Student: What chemical problem does this site on the BrnT family toxin pose for a nanobody?

Tutor: It mixes exposed strand backbone, which offers hydrogen bonds, with greasy side chains and acidic groups. A binder has to cover the nonpolar surface without leaving polar groups buried and unpaired. Every structure we discuss, and every gain or loss, is a computational estimate rather than a measurement.

Student: The target sequence is: MRDFEWSTALILEDDRFDYGECRYRAMGYIGNRLHVVVFTPRGDAVHVISFRKANKREVKNYDQETQS

The starting nanobody is: QVQLQESGGGLVAAGGSLRLSCAASGNTDSIRVVGWYRQAPGKERELVASIMFTFLANYADSVKGRFTISRDNAKNTVYLAMASLKPEDTAVYYCAAITRRLIRFPSDDESEYDYWGQGTQVTVSS

Predicted starting complex, target first:
């Protein structure tokens, strides 16, 4: 997550949990590769829940949302 | 429904400092992004800084290194600390909020901001 490009990221608040802490899903680039980060904010930092390369479908969805 | 109230504007000499506050009330849990816009006479309104969470901030090139945006969730307040002020920073400063769940950050689209304050005047004398 060190070089994650927040400036072009898509961030979605995920409220699927009944209650408790909110989770967020961010799709953003590290270098030329799109990644998916699931995290929750805590104080001045993020608590990363999962972090992986985006799959093909996710890349297509990202391109569609950012071309508008 | 979200209400935003700016404060902290005023007259300051060039090189001086001011801190603007944007107090939020109402459904504050729905606020995802807070931005500060400014509009100088005869100019279009422009984004100065925006913040998501307490740590994800973006700045216009013209204010980088001089302005700092911060957010205090306990007080439901966002601050704009302005230092090394110049006469060209003179403007009405507006606080605005995005409440939708899907965010492109930083957003450069003024129309995505759903709620706006009434503005506070900042005047920088030479």
């Amino acid at each position: 997550m060190r070089d994650f490009e927040w400036s072009t990221a898509l961030i979605l608040e995920d409220d699927r949990f009944d209650y408790g802490e909110c989770r967020y899903r961010a799709m953003g680039y590290i270098g030329n590769r799109l990644h998916v980060v699931v995290f929750t904010p805590r104080g001045d930092a993020v608590h990363v829940i999962s972090f992986r390369k985006a799959n093909k479908r996710e890349v297509k969805n990202y391109d569609q949302e950012t071309q508008s | 429904q979200v209400q935003l109230q700016e404060s902290g504007g005023g007259l300051v000499a060039a090189g001086g400092s001011l801190r603007l506050s944007c107090a939020a009330s109402g459904n504050t849990d729905s606020i995802r992004v807070v931005g500060w816009y400014r509009q100088a006479p005869g100019k279009e309104r422009e984004l100065v800084a925006s913040i998501m969470f307490t740590f994800l901030a973006n700045y216009a090139d013209s204010v980088k290194g001089r302005f700092t945006i911060s957010r205090d969730n306990a007080k439901n307040t966002v601050y704009l600390a302005m230092a090394s002020l110049k006469p060209e920073d003179t403007a009405v400063y507006y606080c605005a909020a995005i409440t939708r769940r899907l965010i492109r950050f930083p957003s450069d689209d003024e129309s995505e901001y759903d709620y706006w304050g009434q503005g506070t005047q900042v005047t920088v004398s030479s």

Numbering simply runs along each chain, with no antibody scheme. Where do they meet?

Tutor: In CDR1, R32 forms a salt bridge with target E13. In CDR2, M52, F53, F55 and L56 cover a largely nonpolar patch, while T54 hydrogen bonds to the backbone of target G43. CDR3 runs alongside target S7 to E13, with R101 and I103 pairing backbone to backbone.

Student: How does F53Y+F55Y affect the predicted thermodynamic favourability of binding?

Tutor: It goes down, and the variant cannot be placed reliably. In CDR2, F53 lies against target Y24, F39 and P41, and F55 against D44 and V46. The added hydroxyls may be costly to bury, though either could be responsible.

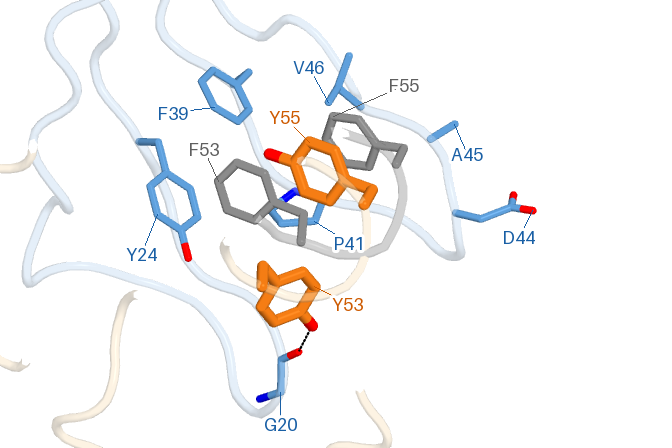
F53Y+F55Y near target Y24, F39, P41, D44 and V46, with old side chains gray, new ones orange and target residues blue. Throughout, dashed lines are the polar contacts of just the one model drawn; the text counts only contacts that most of the models share.

Student: Can R104H+S107V, in CDR3, be regarded as beneficial?

Tutor: Yes, it is predicted to be beneficial. R104 rested on target L10, whereas histidine contacts T8 and T66 and hydrogen bonds to the T8 backbone. Binder L102 now reaches L10. Position 107 has no lasting contact either way, so the ring is the likelier cause, though it is not isolated. This becomes the current lead.

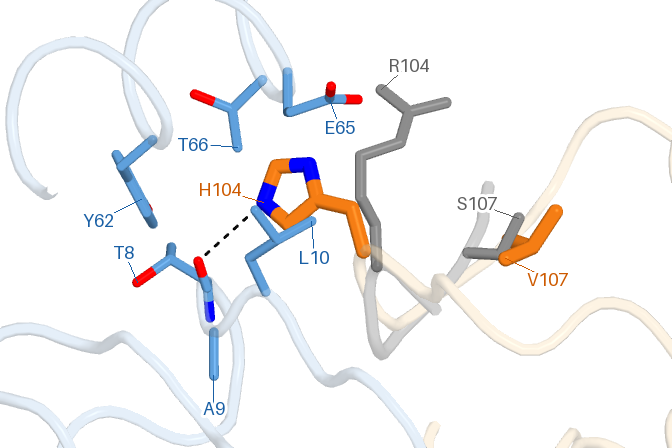
R104H+S107V with target T8, L10 and T66.

Student: Is F55H+L56F+R101E harmful or helpful to the complex?

Tutor: Very harmful, by prediction, with no dependable binding geometry. In the current lead, F55 covers target W6 and V46, L56 also meets W6, and R101 has a salt bridge to D15. Glutamate would face acidic neighbours, but added polarity at 55 or bulk at 56 could also hurt.

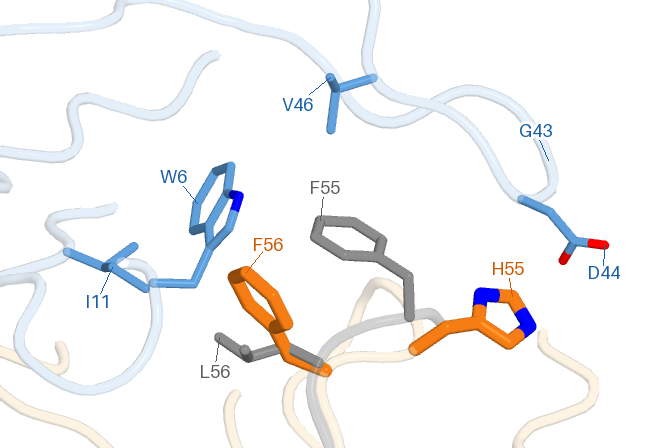
F55H+L56F, with the variant laid onto the earlier pose, near target W6 and V46.

Student: Assume M52F is introduced. Is binding predicted to drop?

Tutor: Yes, steeply, and the placement becomes uncertain. M52 in CDR2 nestles against target I11. A rigid ring probably cannot fit where the flexible methionine does.

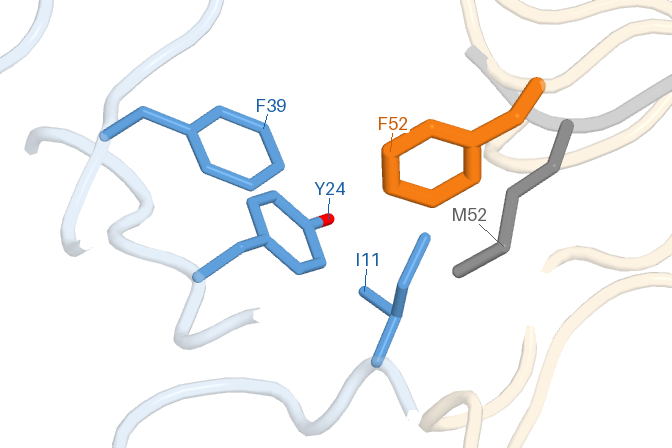
M52F with target I11, Y24 and F39.

Student: What does I103L do to the favourability of binding?

Tutor: The estimate falls sharply, and no trustworthy complex emerges. I103 pairs its backbone with target I11. Leucine has the same backbone groups, so that contact alone cannot explain the loss. Perhaps isoleucine's beta branching helps keep CDR3 extended.

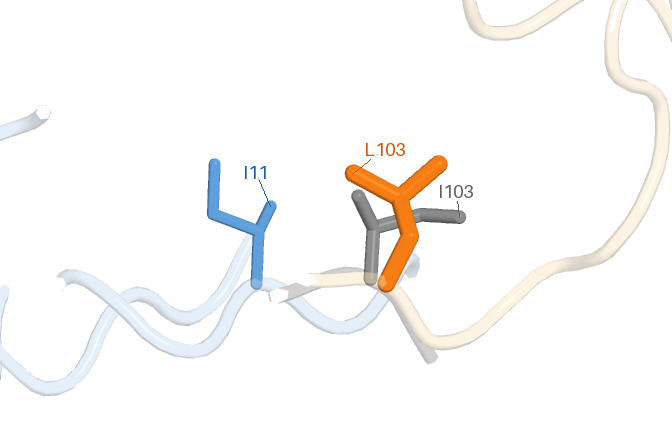
I103L beside target I11.

Student: Would R32Q+R101Y benefit engagement of the target?

Tutor: No, it is predicted to be strongly detrimental. Q32 hydrogen bonds to target E13 and Y24, while Y101 touches L12 and keeps the backbone bond to E13. But the salt bridges to E13 and D15 are gone, which suggests that neutral contacts are a poor exchange for charge here.

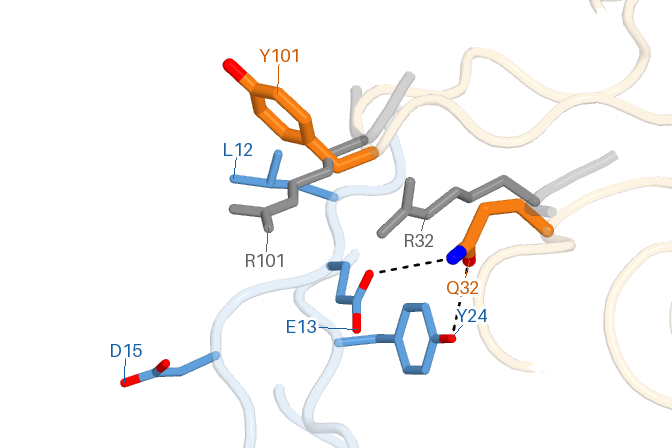
R32Q+R101Y with target L12, E13, D15 and Y24.

Student: Does F105H help or harm?

Tutor: It does great harm in the prediction. F105 in CDR3 only grazes target W6 through A9. Histidine hydrogen bonds to the W6 backbone and pairs main chains with A9, so the contacts do not explain the loss. A smaller, more polar ring may shield this surface less well.

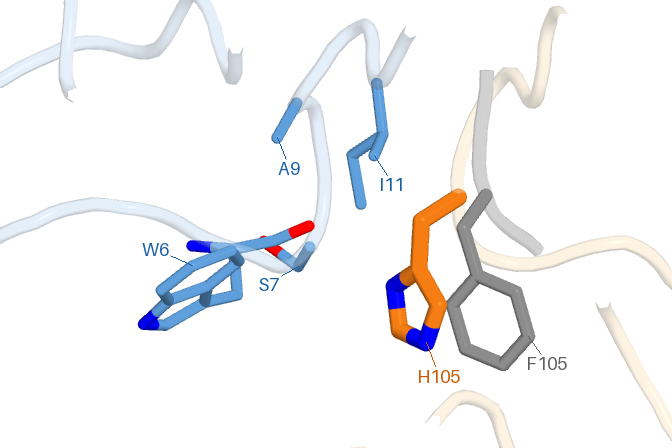
F105H near target W6, S7 and A9.

Student: Suppose we take R32Y+F53L+L56I. Is binding expected to drop?

Tutor: Yes, it is expected to drop. L53 and I56 keep their predecessors' partners, and Y32 trades the salt bridge for contact with target I11, L12, Y24 and the E13 backbone. The binder shifts, bringing its D29 near the like charge of target E13. M52 leaves target I11, and T54 and R101 lose their bonds to the target backbone. Those losses plausibly outweigh the gains.

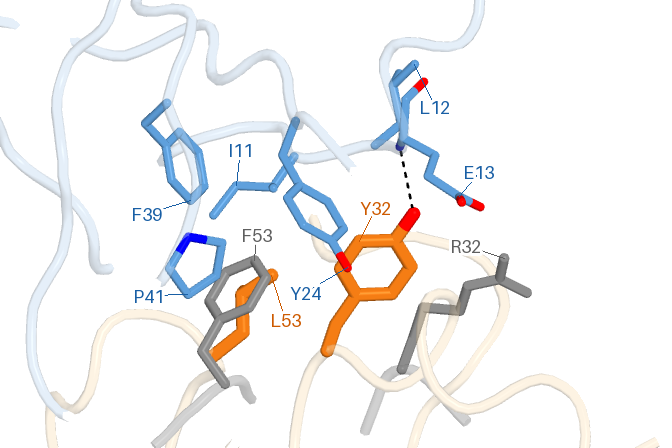
R32Y+F53L with target I11, L12, E13, Y24, F39 and P41.

Student: How is favourability affected by M52T?

Tutor: It goes far down in the model, leaving the binding mode unresolved. Threonine is short and polar, and may not reach target I11. Taken with the phenylalanine result, this suggests a need for methionine's reach and flexibility.

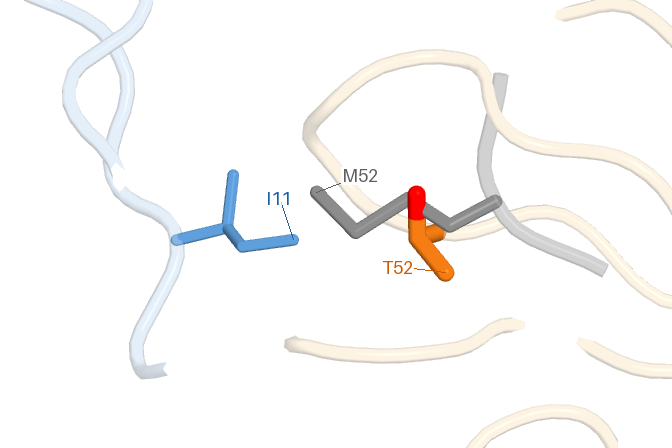
M52T beside target I11.

Student: Can F53M+R101N be counted as beneficial?

Tutor: No, the predicted effect is severely detrimental, and the new contacts are uncertain. It removes both the ring covering target I11, Y24, F39 and P41 and the charge paired with D15. Either loss could matter.

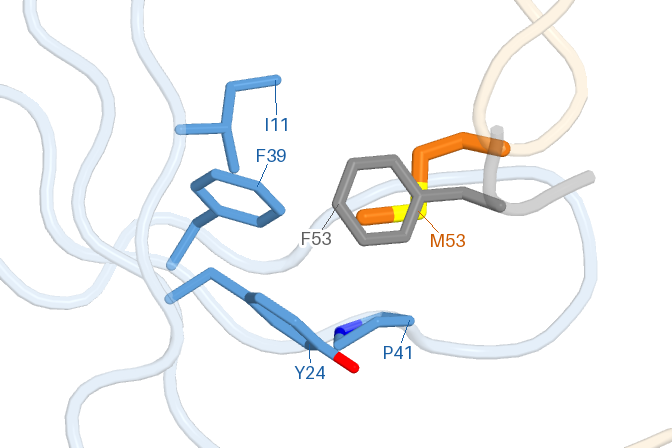
F53M among target I11, Y24, F39 and P41.

Student: Is F53R+T54S helpful or harmful?

Tutor: It is computed to be very harmful, with no convincing fit. Arginine brings charge to the nonpolar patch around target F39. Serine retains a hydroxyl that could bond to the G43 backbone, so I suspect the arginine more, without being able to separate them.

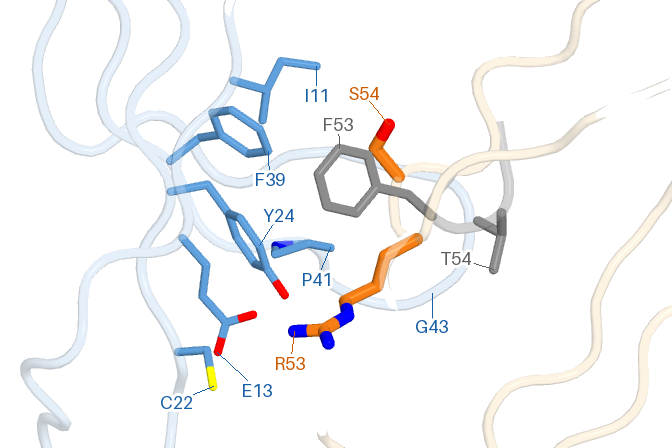
F53R+T54S, with the variant laid onto the earlier pose, near target Y24, F39, P41 and G43.

Student: With F105W, is binding predicted to drop?

Tutor: No, it is predicted to rise. Where phenylalanine made glancing contact, tryptophan pairs its backbone with target A9. Histidine made that bond too and fared badly, so the broad, mostly nonpolar ring is probably what matters. W105 joins the current lead.

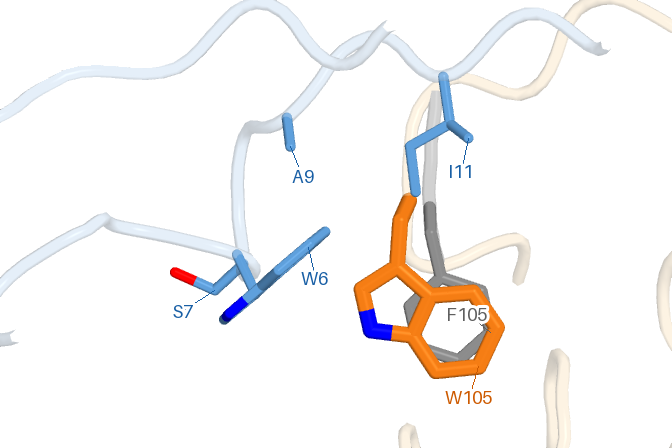
F105W near target W6, S7 and A9.

Student: What happens to favourability with R101A+P106Y?

Tutor: The predicted value plunges, and the docking is doubtful. Alanine cannot form R101's salt bridge with target D15. Tyrosine displaces the proline that sits against target S7 and may stiffen CDR3. Their shares of the damage are unknown.

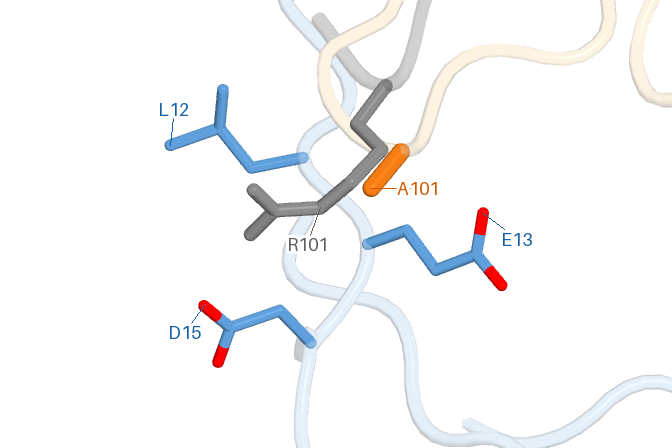
R101A near target L12, E13 and D15.

Student: Is R32G+F53Q+H104M beneficial for engagement?

Tutor: No, it is predicted to be highly detrimental, and no arrangement is well supported. It removes the salt bridge to target E13, the ring against Y24 and F39, and the histidine bonded to T8. With every CDR altered, no single cause stands out.

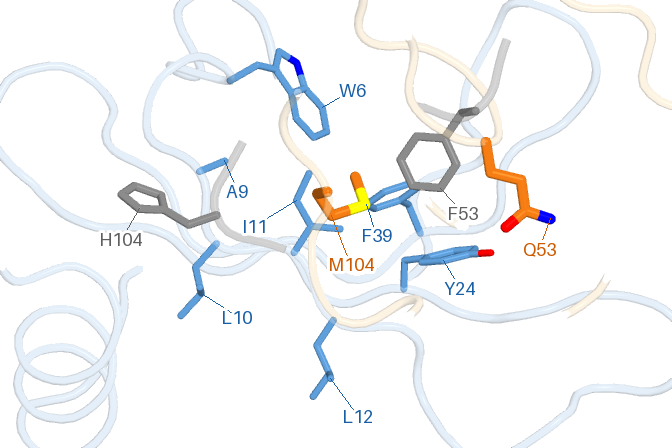
F53Q+H104M, with the variant laid onto the earlier pose, near target A9, L10, I11, Y24 and F39.

Student: Does N58Y+H104Y+E112D harm or help the complex?

Tutor: It is predicted to help. Y104 gives up histidine's hydrogen bond but still lies against target T8 and T66. Binder W105 gains contact with W6 and a backbone bond to T8. The larger ring may seat CDR3 better, although positions 58 and 112, which make no persistent contact, could act indirectly. All three enter the current lead.

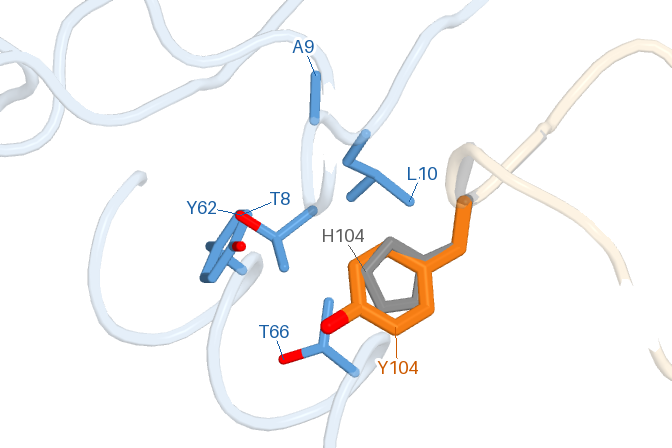
H104Y with target T8, L10, Y62 and T66.

Student: Assume R101L+Y104D. Is binding expected to fall?

Tutor: Yes, by a large predicted margin. L101 keeps its contacts with target E13 but cannot form the D15 salt bridge. D104 only brushes the target, near acidic E65, and W105 loses its backbone bond to T8. Lost charge pairing and lost ring contact may both contribute.

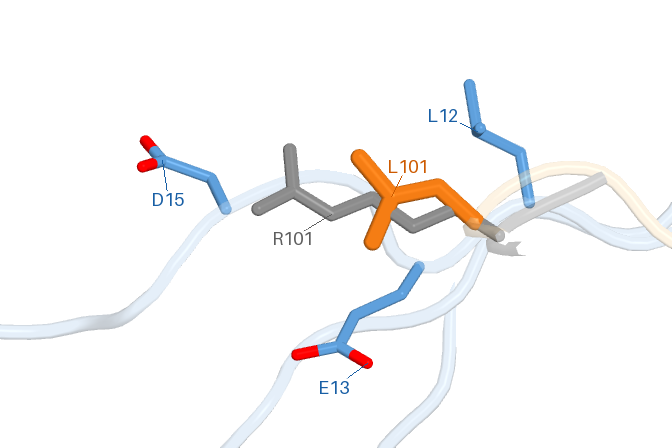
R101L with target L12, E13 and D15.

Student: How does Y104R+W105H affect favourability?

Tutor: The estimate goes down a long way. R104 leaves target T8 for L10 and the T66 backbone. H105 merely skims W6, S7 and A9, without tryptophan's backbone bonds. This fits a preference for large rings at both positions.

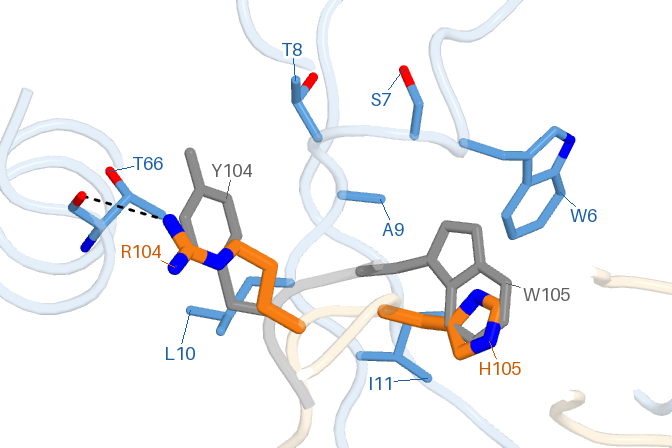
Y104R+W105H with target W6, T8, A9, L10 and T66.

Student: Can M52L+Y104R+W105Y be regarded as beneficial?

Tutor: No, it is predicted to be very detrimental, and the complex is poorly defined. It changes the methionine against target I11, the tyrosine against T8 and T66, and the tryptophan against W6, so neither leucine at 52 nor tyrosine at 105 can be judged alone.

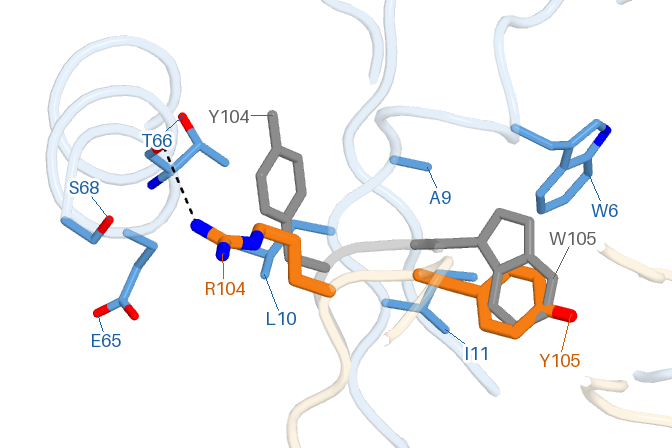
Y104R+W105Y near target W6, A9, L10 and T66.

Student: Which design comes out best overall?

Tutor: The one carrying N58Y+R104Y+F105W+S107V+E112D. It is predicted to bind far better than the start, and its modelled interface is a confident one.

Its sequence is: QVQLQESGGGLVAAGGSLRLSCAASGNTDSIRVVGWYRQAPGKERELVASIMFTFLAYYADSVKGRFTISRDNAKNTVYLAMASLKPEDTAVYYCAAITRRLIYWPVDDESDYDYWGQGTQVTVSS

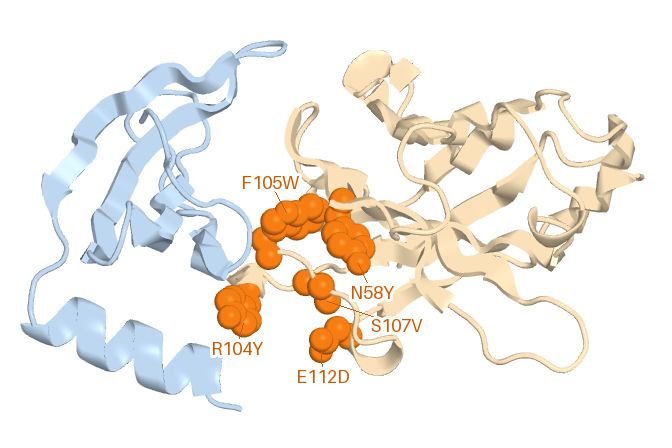
The final complex, with the target pale blue, the binder pale orange and side chains that differ from the start as orange spheres.

Student: So what does this target want from a binder?

Tutor: The predictions favor a CDR3 that pairs its backbone with the target's strand through positions 101, 103 and 105. They favor isoleucine at 103, a ring such as tyrosine at 104 against target T8 and T66, and tryptophan at 105 against W6. L102 and P106 flank these contacts.

In CDR2 they favor methionine at 52 against target I11, and nonpolar cover from F53, F55 and L56, with T54 bonding to the G43 backbone. Arginines at 32 and 101 complement target E13 and D15. The support for F53 to L56 and for the arginines comes only from combined replacements.

The predictions argue against adding polarity to the greasy patch, removing those positive charges, placing phenylalanine or threonine at 52, leucine at 103 or histidine at 105, and assuming that extra hydrogen bonds alone make a better design.